The binding site on the Geobacteraceae ribonuclease P protein component posed a mixed chemical problem: arginine and lysine side chains, which are costly to bury without a polar partner, lay beside hydrophobic strand residues. A 78-residue helical minibinder had to accommodate both. All structures and binding effects were computed, not measured.

Target: MSARGNSFPKQYRLLSRSEYLRLSDSKTVVSGRSFLVVWRENGYEYPRLGITASRKTGNAVVRNRLKRHIREFFRHHCSLLPGVDLNVIVRRQAAENSAAALSSELQRAFQQIGSRTCCHESL

Starting binder: ESKAYVLSLLNGFFLMIGKENELASKIFKEMLELIDKASEEALESLADALSDAIDSVSSKEKGLKAFEEIYKSFKASQ

Each candidate carried two binder substitutions and was compared with the baseline, the best design up to that point. Substitutions were carried forward only where stated.

## Candidate 1

The predicted effect of glycine 12 to tryptophan and isoleucine 54 to phenylalanine on target engagement was a large reduction. No reliable bound arrangement emerged. Gly12 in helix 1 had grazed target Leu36, Val38 and Ile89, and the Ile54 backbone in helix 3 had hydrogen-bonded to target Arg91. Either ring may have been too large.

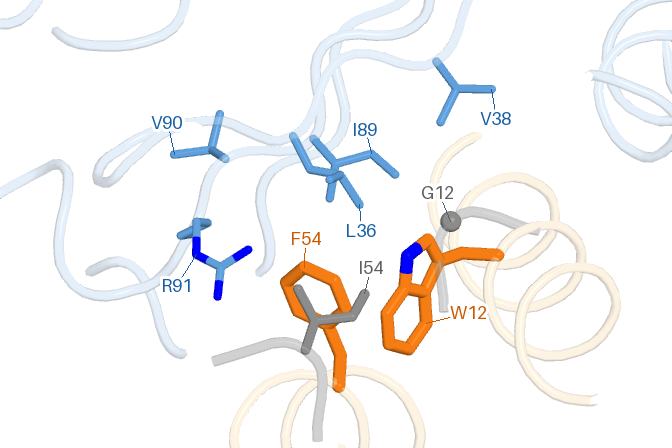
Glycine 12 to tryptophan and isoleucine 54 to phenylalanine near target Leu36, Val38, Ile89 and Arg91, with old side chains gray, new ones orange and target residues blue. Throughout, dashed lines are the polar contacts of just the one model drawn; only those that persist from model to model count as bonds in the text.

## Candidate 2

For the variant with phenylalanine 28 to leucine and aspartate 55 to asparagine, predicted affinity declined. Leu28 in helix 2 lost the ring's contact with target Ser24. Asn55 still hydrogen-bonded to the target Arg92 backbone but no longer packed against Arg91, and removing a negative charge beside two arginines plausibly weakened attraction.

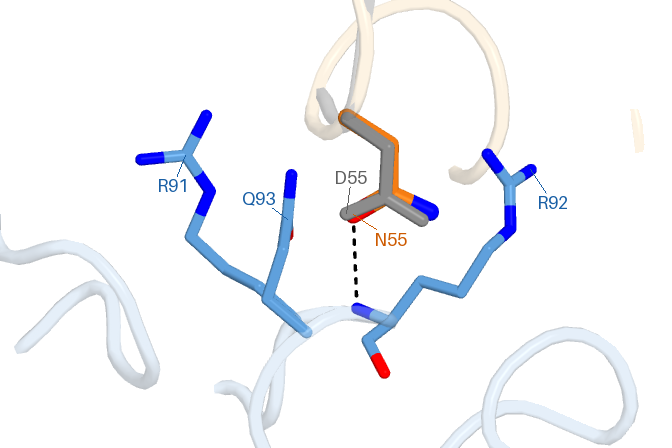
Aspartate 55 to asparagine beside target Arg91 and Arg92.

## Candidate 3

Serine 8 to aspartate with leucine 9 to tyrosine was predicted to be unfavorable. Ser8 had hydrogen-bonded to target Thr52 and Asn87; Asp8 kept only the first bond and paired with target Arg13. Tyr9 extended beyond target Thr52 to Ser54 and Ile89, but binder Glu44 lost its salt bridge to target Arg55. The new contacts apparently did not offset the losses.

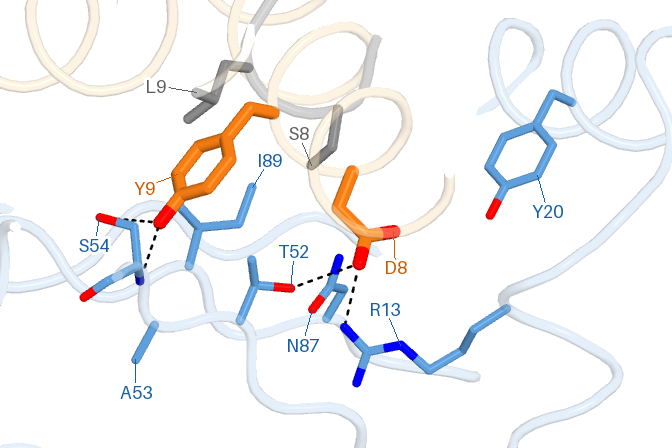
Serine 8 to aspartate and leucine 9 to tyrosine near target Arg13, Thr52, Ser54 and Asn87.

## Candidate 4

Modeling suggested that, with glycine 12 to leucine and leucine 15 to tyrosine, the binder lost much of its affinity. The complex could not be modeled with confidence. Both positions had faced the target strands, Leu15 resting on Val29 and Val38, so added bulk may have prevented helix 1 from seating.

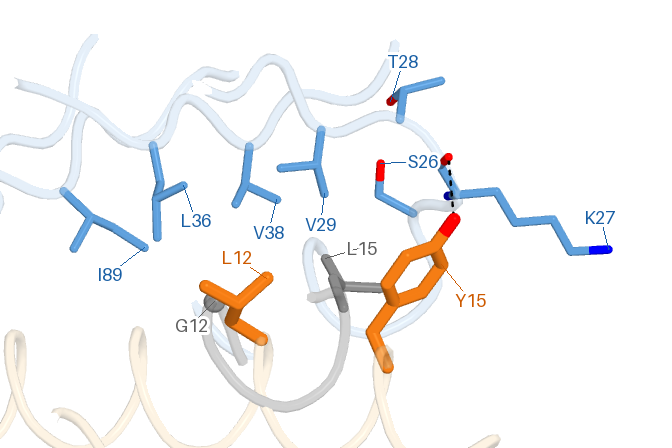
Glycine 12 to leucine and leucine 15 to tyrosine near target Val29, Leu36 and Val38.

## Candidate 5

With alanine 4 to isoleucine and aspartate 52 to glutamate, predicted engagement improved, and both entered the baseline. Ala4 had scarcely reached target Tyr20, whereas Ile4 packed against it and Ser16, probably filling spare room. Glu52 kept the salt bridge to target Arg92 but gave up Lys56. Binder Asn11 also gained a hydrogen bond to the target Tyr20 backbone.

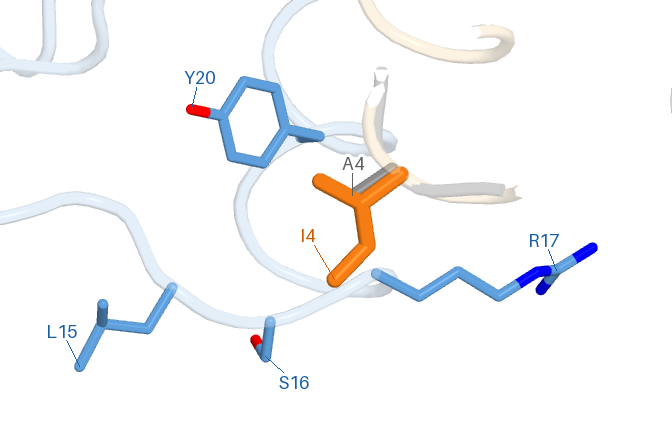
Alanine 4 to isoleucine beside target Ser16 and Tyr20.

## Candidate 6

For glycine 12 to leucine with glutamate 44 to tryptophan, computed affinity fell sharply. No dependable binding mode was found. Tryptophan could not reproduce the Glu44 salt bridge to target Arg55, and leucine again put bulk where glycine had lain close to the target strands.

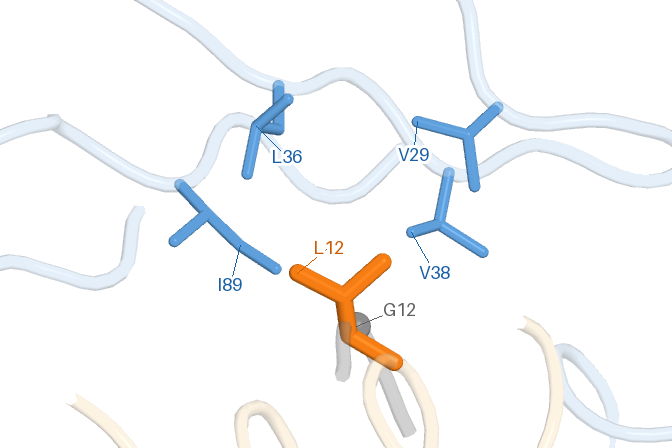
Glycine 12 to leucine facing target Leu36, Val38 and Ile89.

## Candidate 7

Phenylalanine 28 to glutamine with glutamate 52 to serine was strongly unfavorable in the model. Gln28 only brushed target Ser24, and Ser52 replaced the salt bridge to target Arg92 with a hydrogen bond to Lys56. Binder Glu44 and Asp55 also lost their bridges to target Arg55 and Arg91, suggesting a wider loosening of helix 3.

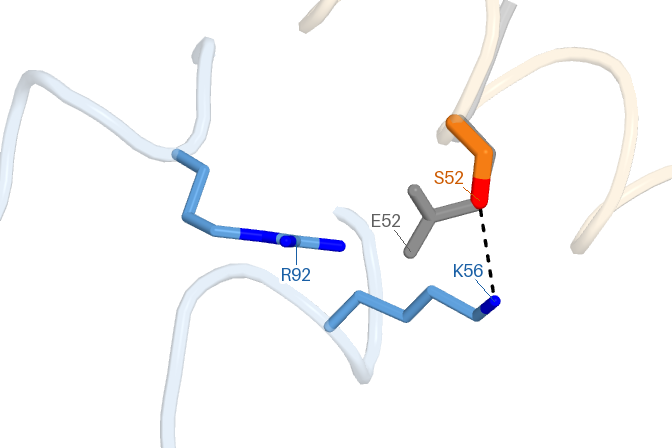
Glutamate 52 to serine near target Lys56 and Arg92.

## Candidate 8

Modeling indicated that, after aspartate 36 to proline and isoleucine 54 to threonine, the binder lost substantial affinity. Pro36 removed the salt bridge to target Arg17 and may have distorted helix 2. Thr54 preserved the backbone bond to target Arg91, but binder Glu44 and Asp48 both lost their pairing with target Arg55.

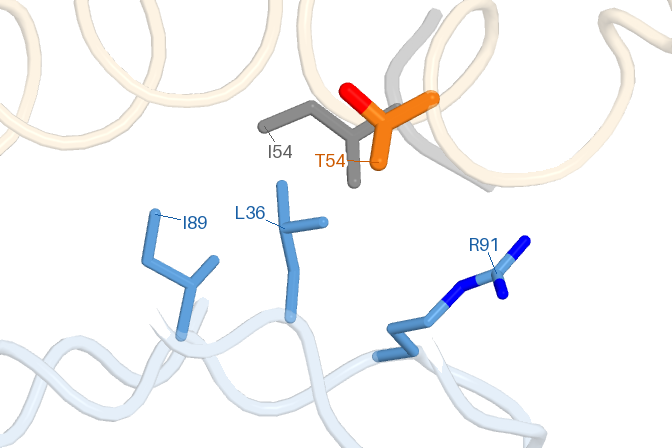
Isoleucine 54 to threonine near target Leu36, Ile89 and Arg91.

## Candidate 9

The computed effect of tyrosine 5 to valine and glutamate 52 to leucine was improved engagement, and both were adopted. Val5 gave up most of the ring's packing on target Thr52 and Ser54. Leu52 exchanged the salt bridge to target Arg92 for packing against Lys56. These thinner contacts did not explain the gain.

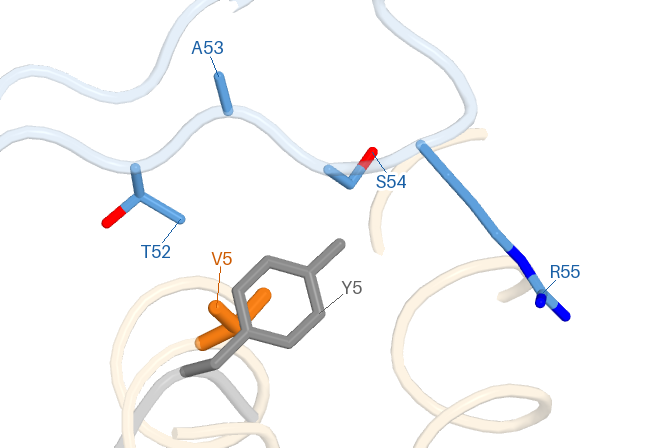
Tyrosine 5 to valine near target Thr52 and Ser54.

## Candidate 10

For asparagine 11 to threonine with leucine 52 to glutamate, predicted affinity rose, giving a new baseline. Thr11 dropped the hydrogen bond to the target Tyr20 backbone and packed on Leu23 and Ser24, while binder Leu7 gained contact with target Tyr20. The restored Glu52 only skimmed target Lys56 and Arg92, so a closer fit of helix 1 was the likelier cause.

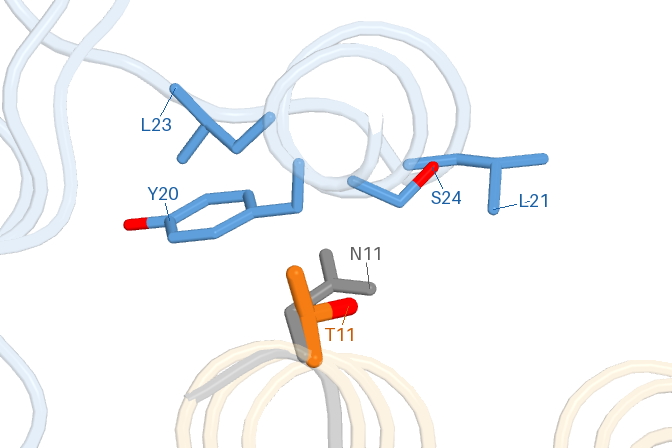
Asparagine 11 to threonine beside target Tyr20, Leu23 and Ser24.

## Candidate 11

Leucine 7 to isoleucine with leucine 9 to phenylalanine had essentially no predicted effect. Ile7 kept the contacts with target Arg17, Tyr20 and Leu21. Phe9 spread from target Thr52 onto Ala53, Ser54 and Ile89, while binder Ser51 stopped packing on target Lys56. Broader packing brought no net benefit.

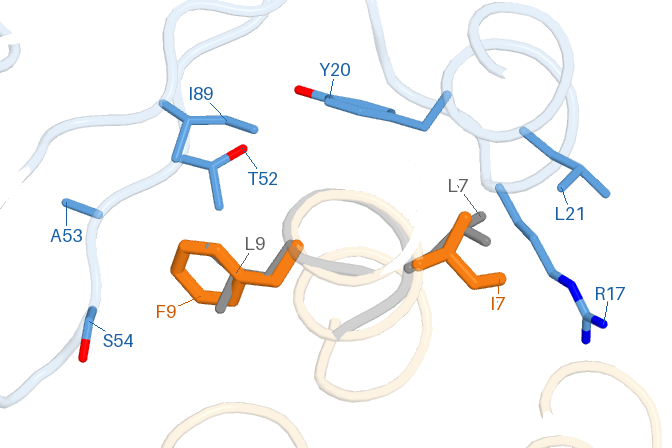
Leucine 7 to isoleucine and leucine 9 to phenylalanine near target Arg17, Tyr20, Thr52 and Ile89.

## Candidate 12

Modeling suggested that, upon glutamate 20 to aspartate and aspartate 48 to glutamate, the binder lost affinity. Loop position 20 made no stable target contact in either form. Glu48 still touched target Lys56 but lost the salt bridge to Arg55, implying that side-chain length mattered as well as charge.

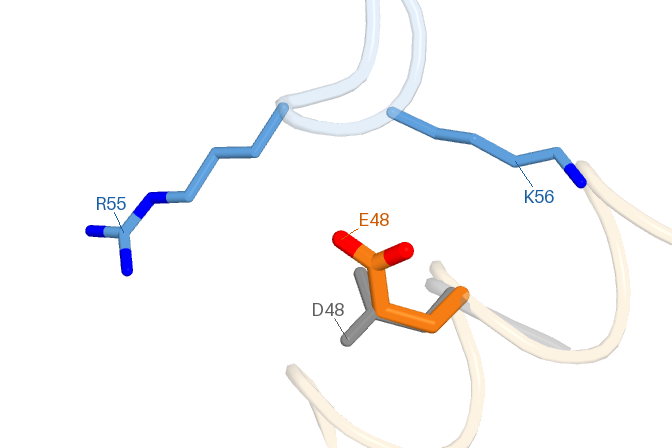
Aspartate 48 to glutamate beside target Arg55 and Lys56.

## Candidate 13

With glutamate 52 to aspartate and serine 58 to glutamate, predicted engagement was comparable to the baseline. Asp52 formed salt bridges to target Lys56 and Arg92, which Glu52 had only skimmed, and loop position 58 stayed clear of the target. Such pairs may have gained little over contact with water.

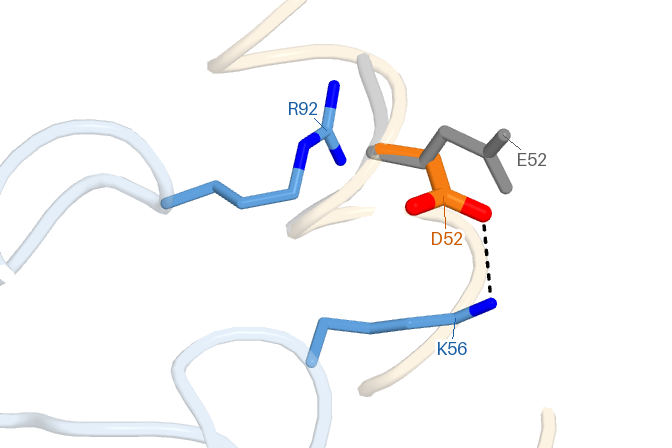
Glutamate 52 to aspartate near target Lys56 and Arg92.

## Candidate 14

For leucine 32 to tyrosine with isoleucine 54 to phenylalanine, modeled affinity declined steeply. Tyr32 in helix 2 retained contact with target Leu21 and added Arg17. Phe54 packed on target Leu36, Ile89 and Arg91, but its backbone bond to Arg91 disappeared, as did the bridge from binder Asp55. The ring may have displaced these polar contacts.

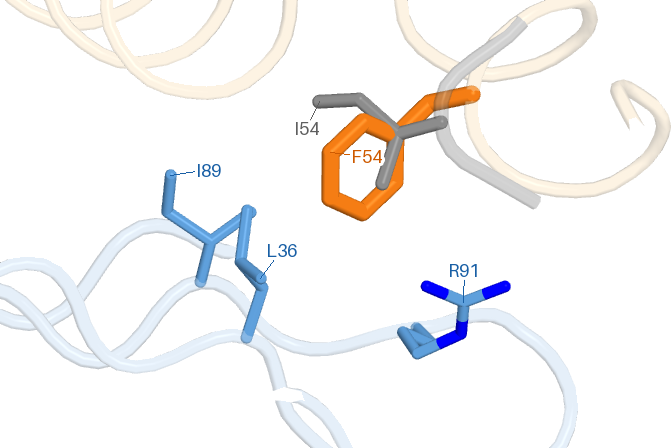
Isoleucine 54 to phenylalanine against target Leu36, Ile89 and Arg91.

## Candidate 15

Leucine 15 to alanine with glutamate 44 to aspartate was predicted to be roughly neutral. Ala15 kept target Val38 but released Ser24 and Val29, and Asp44 maintained the salt bridge to target Arg55. New contacts from binder Phe14 to target Ser24 and binder Lys19 to target Asp25 may have compensated.

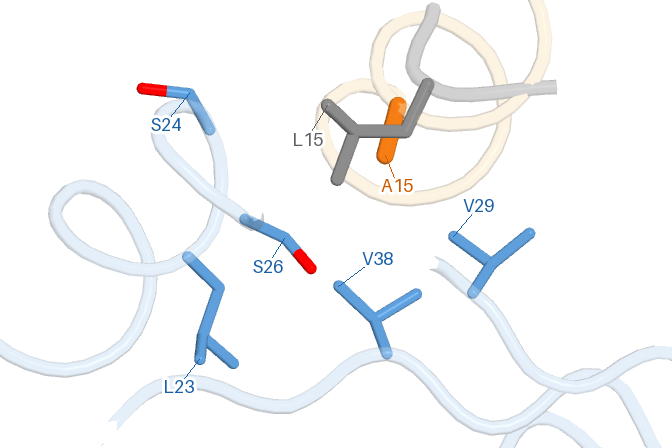
Leucine 15 to alanine near target Ser24, Val29 and Val38.

## Candidate 16

Modeling indicated that, with isoleucine 4 to glutamate and glycine 12 to methionine, the binder lost a great deal of affinity. Glu4 abandoned the packing on target Ser16, Arg17 and Tyr20. Met12 reached target Val29, Leu36 and Ile89, but binder Leu15 and Met16 lost their hold on the first two, as though the new side chain propped the helix away.

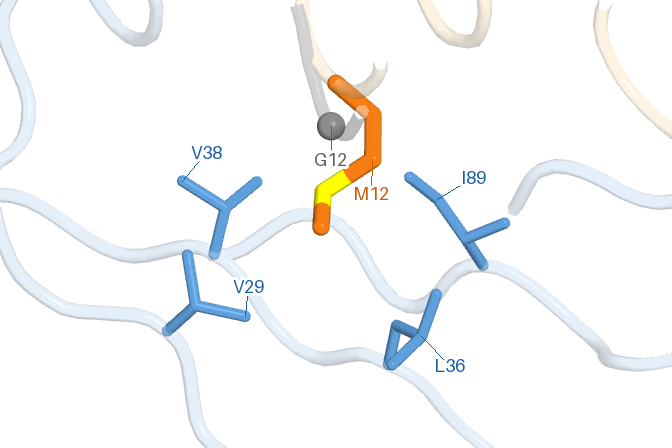
Glycine 12 to methionine against target Val29, Leu36 and Ile89.

## Candidate 17

The predicted effect of leucine 7 to isoleucine and phenylalanine 28 to lysine was improved engagement, and both joined the baseline. Ile7 still lay against target Arg17, Tyr20 and Leu21. Lys28 traded packing on target Leu21 and Ser24 for a hydrogen bond to the Ser24 backbone. That bond, absent with leucine or glutamine, may have contributed, although neither substitution was tested alone.

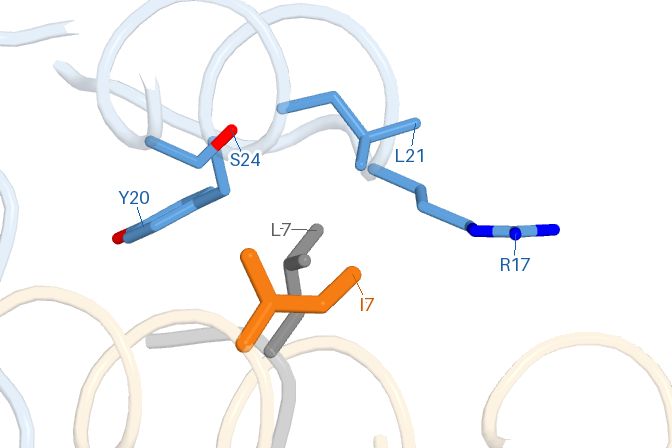
Leucine 7 to isoleucine beside target Arg17, Tyr20 and Leu21.

## Candidate 18

For lysine 3 to methionine with glutamate 68 to aspartate, predicted affinity held steady. Met3 preserved packing on target Arg17 and removed a like charge beside it, but binder Ile7 lost contact with that arginine, possibly canceling any benefit. Position 68 in helix 4 had no lasting target contact with either residue.

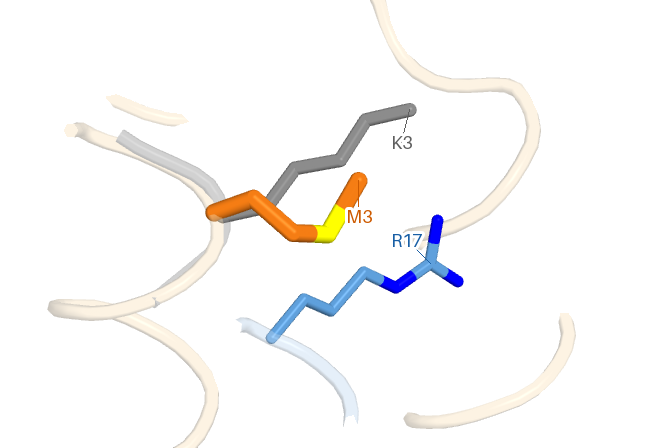
Lysine 3 to methionine beside target Arg17.

## Candidate 19

Serine 8 to histidine with leucine 15 to phenylalanine was computed to be highly unfavorable. His8 kept the hydrogen bonds to target Thr52 and Asn87 and pressed against Tyr20, which binder Ile7 no longer touched. Phe15 stayed on target Ser26, Lys27 and Val29 but lost Val38. The rings probably crowded the interface.

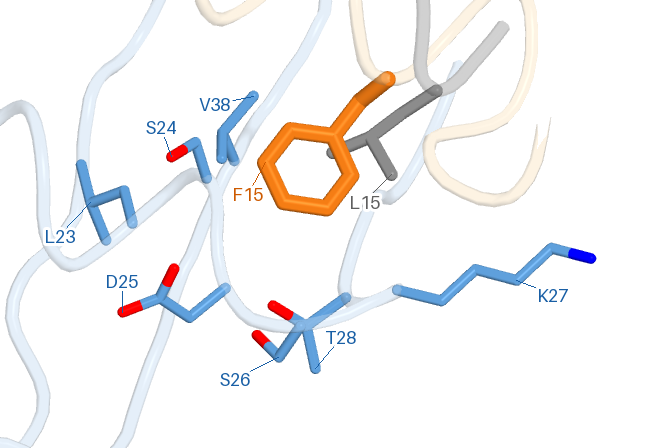
Leucine 15 to phenylalanine near target Ser26, Lys27 and Val38.

## Best design

Candidate 17 was the best overall, with a confidently modeled interface and far stronger predicted binding than the start. Its substituted residues were Ile4, Val5, Ile7, Thr11, Lys28 and Glu52.

Sequence: ESKIVVISLLTGFFLMIGKENELASKIKKEMLELIDKASEEALESLADALSEAIDSVSSKEKGLKAFEEIYKSFKASQ

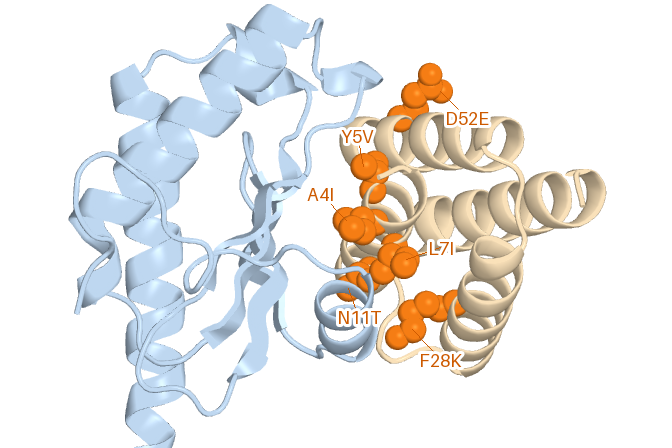
The final complex, with the target pale blue, the binder pale orange and side chains differing from the start as orange spheres.

## Preferences of the site

Because substitutions came in pairs, these preferences were inferred. In helix 1, the predictions favored aliphatic residues at binder positions 4 and 7 against target Tyr20, a compact threonine at 11, and a small hydrogen-bonding serine at 8 facing target Thr52 and Asn87. Against the target strands, they favored glycine at binder position 12 and leucine or alanine at 15.

Elsewhere, they favored acidic residues at binder position 36 for target Arg17, at 44 and 48 for Arg55, and at 55 for Arg91, with aspartate preferred at 48. Binder Lys28 and Ile54 supplied hydrogen bonds to target Ser24 and Arg91, while position 52 tolerated several residues.

The predictions argued against larger side chains at binder positions 8 and 12, aromatic rings at 15 and 54, and any change that broke the salt bridges to target Arg55.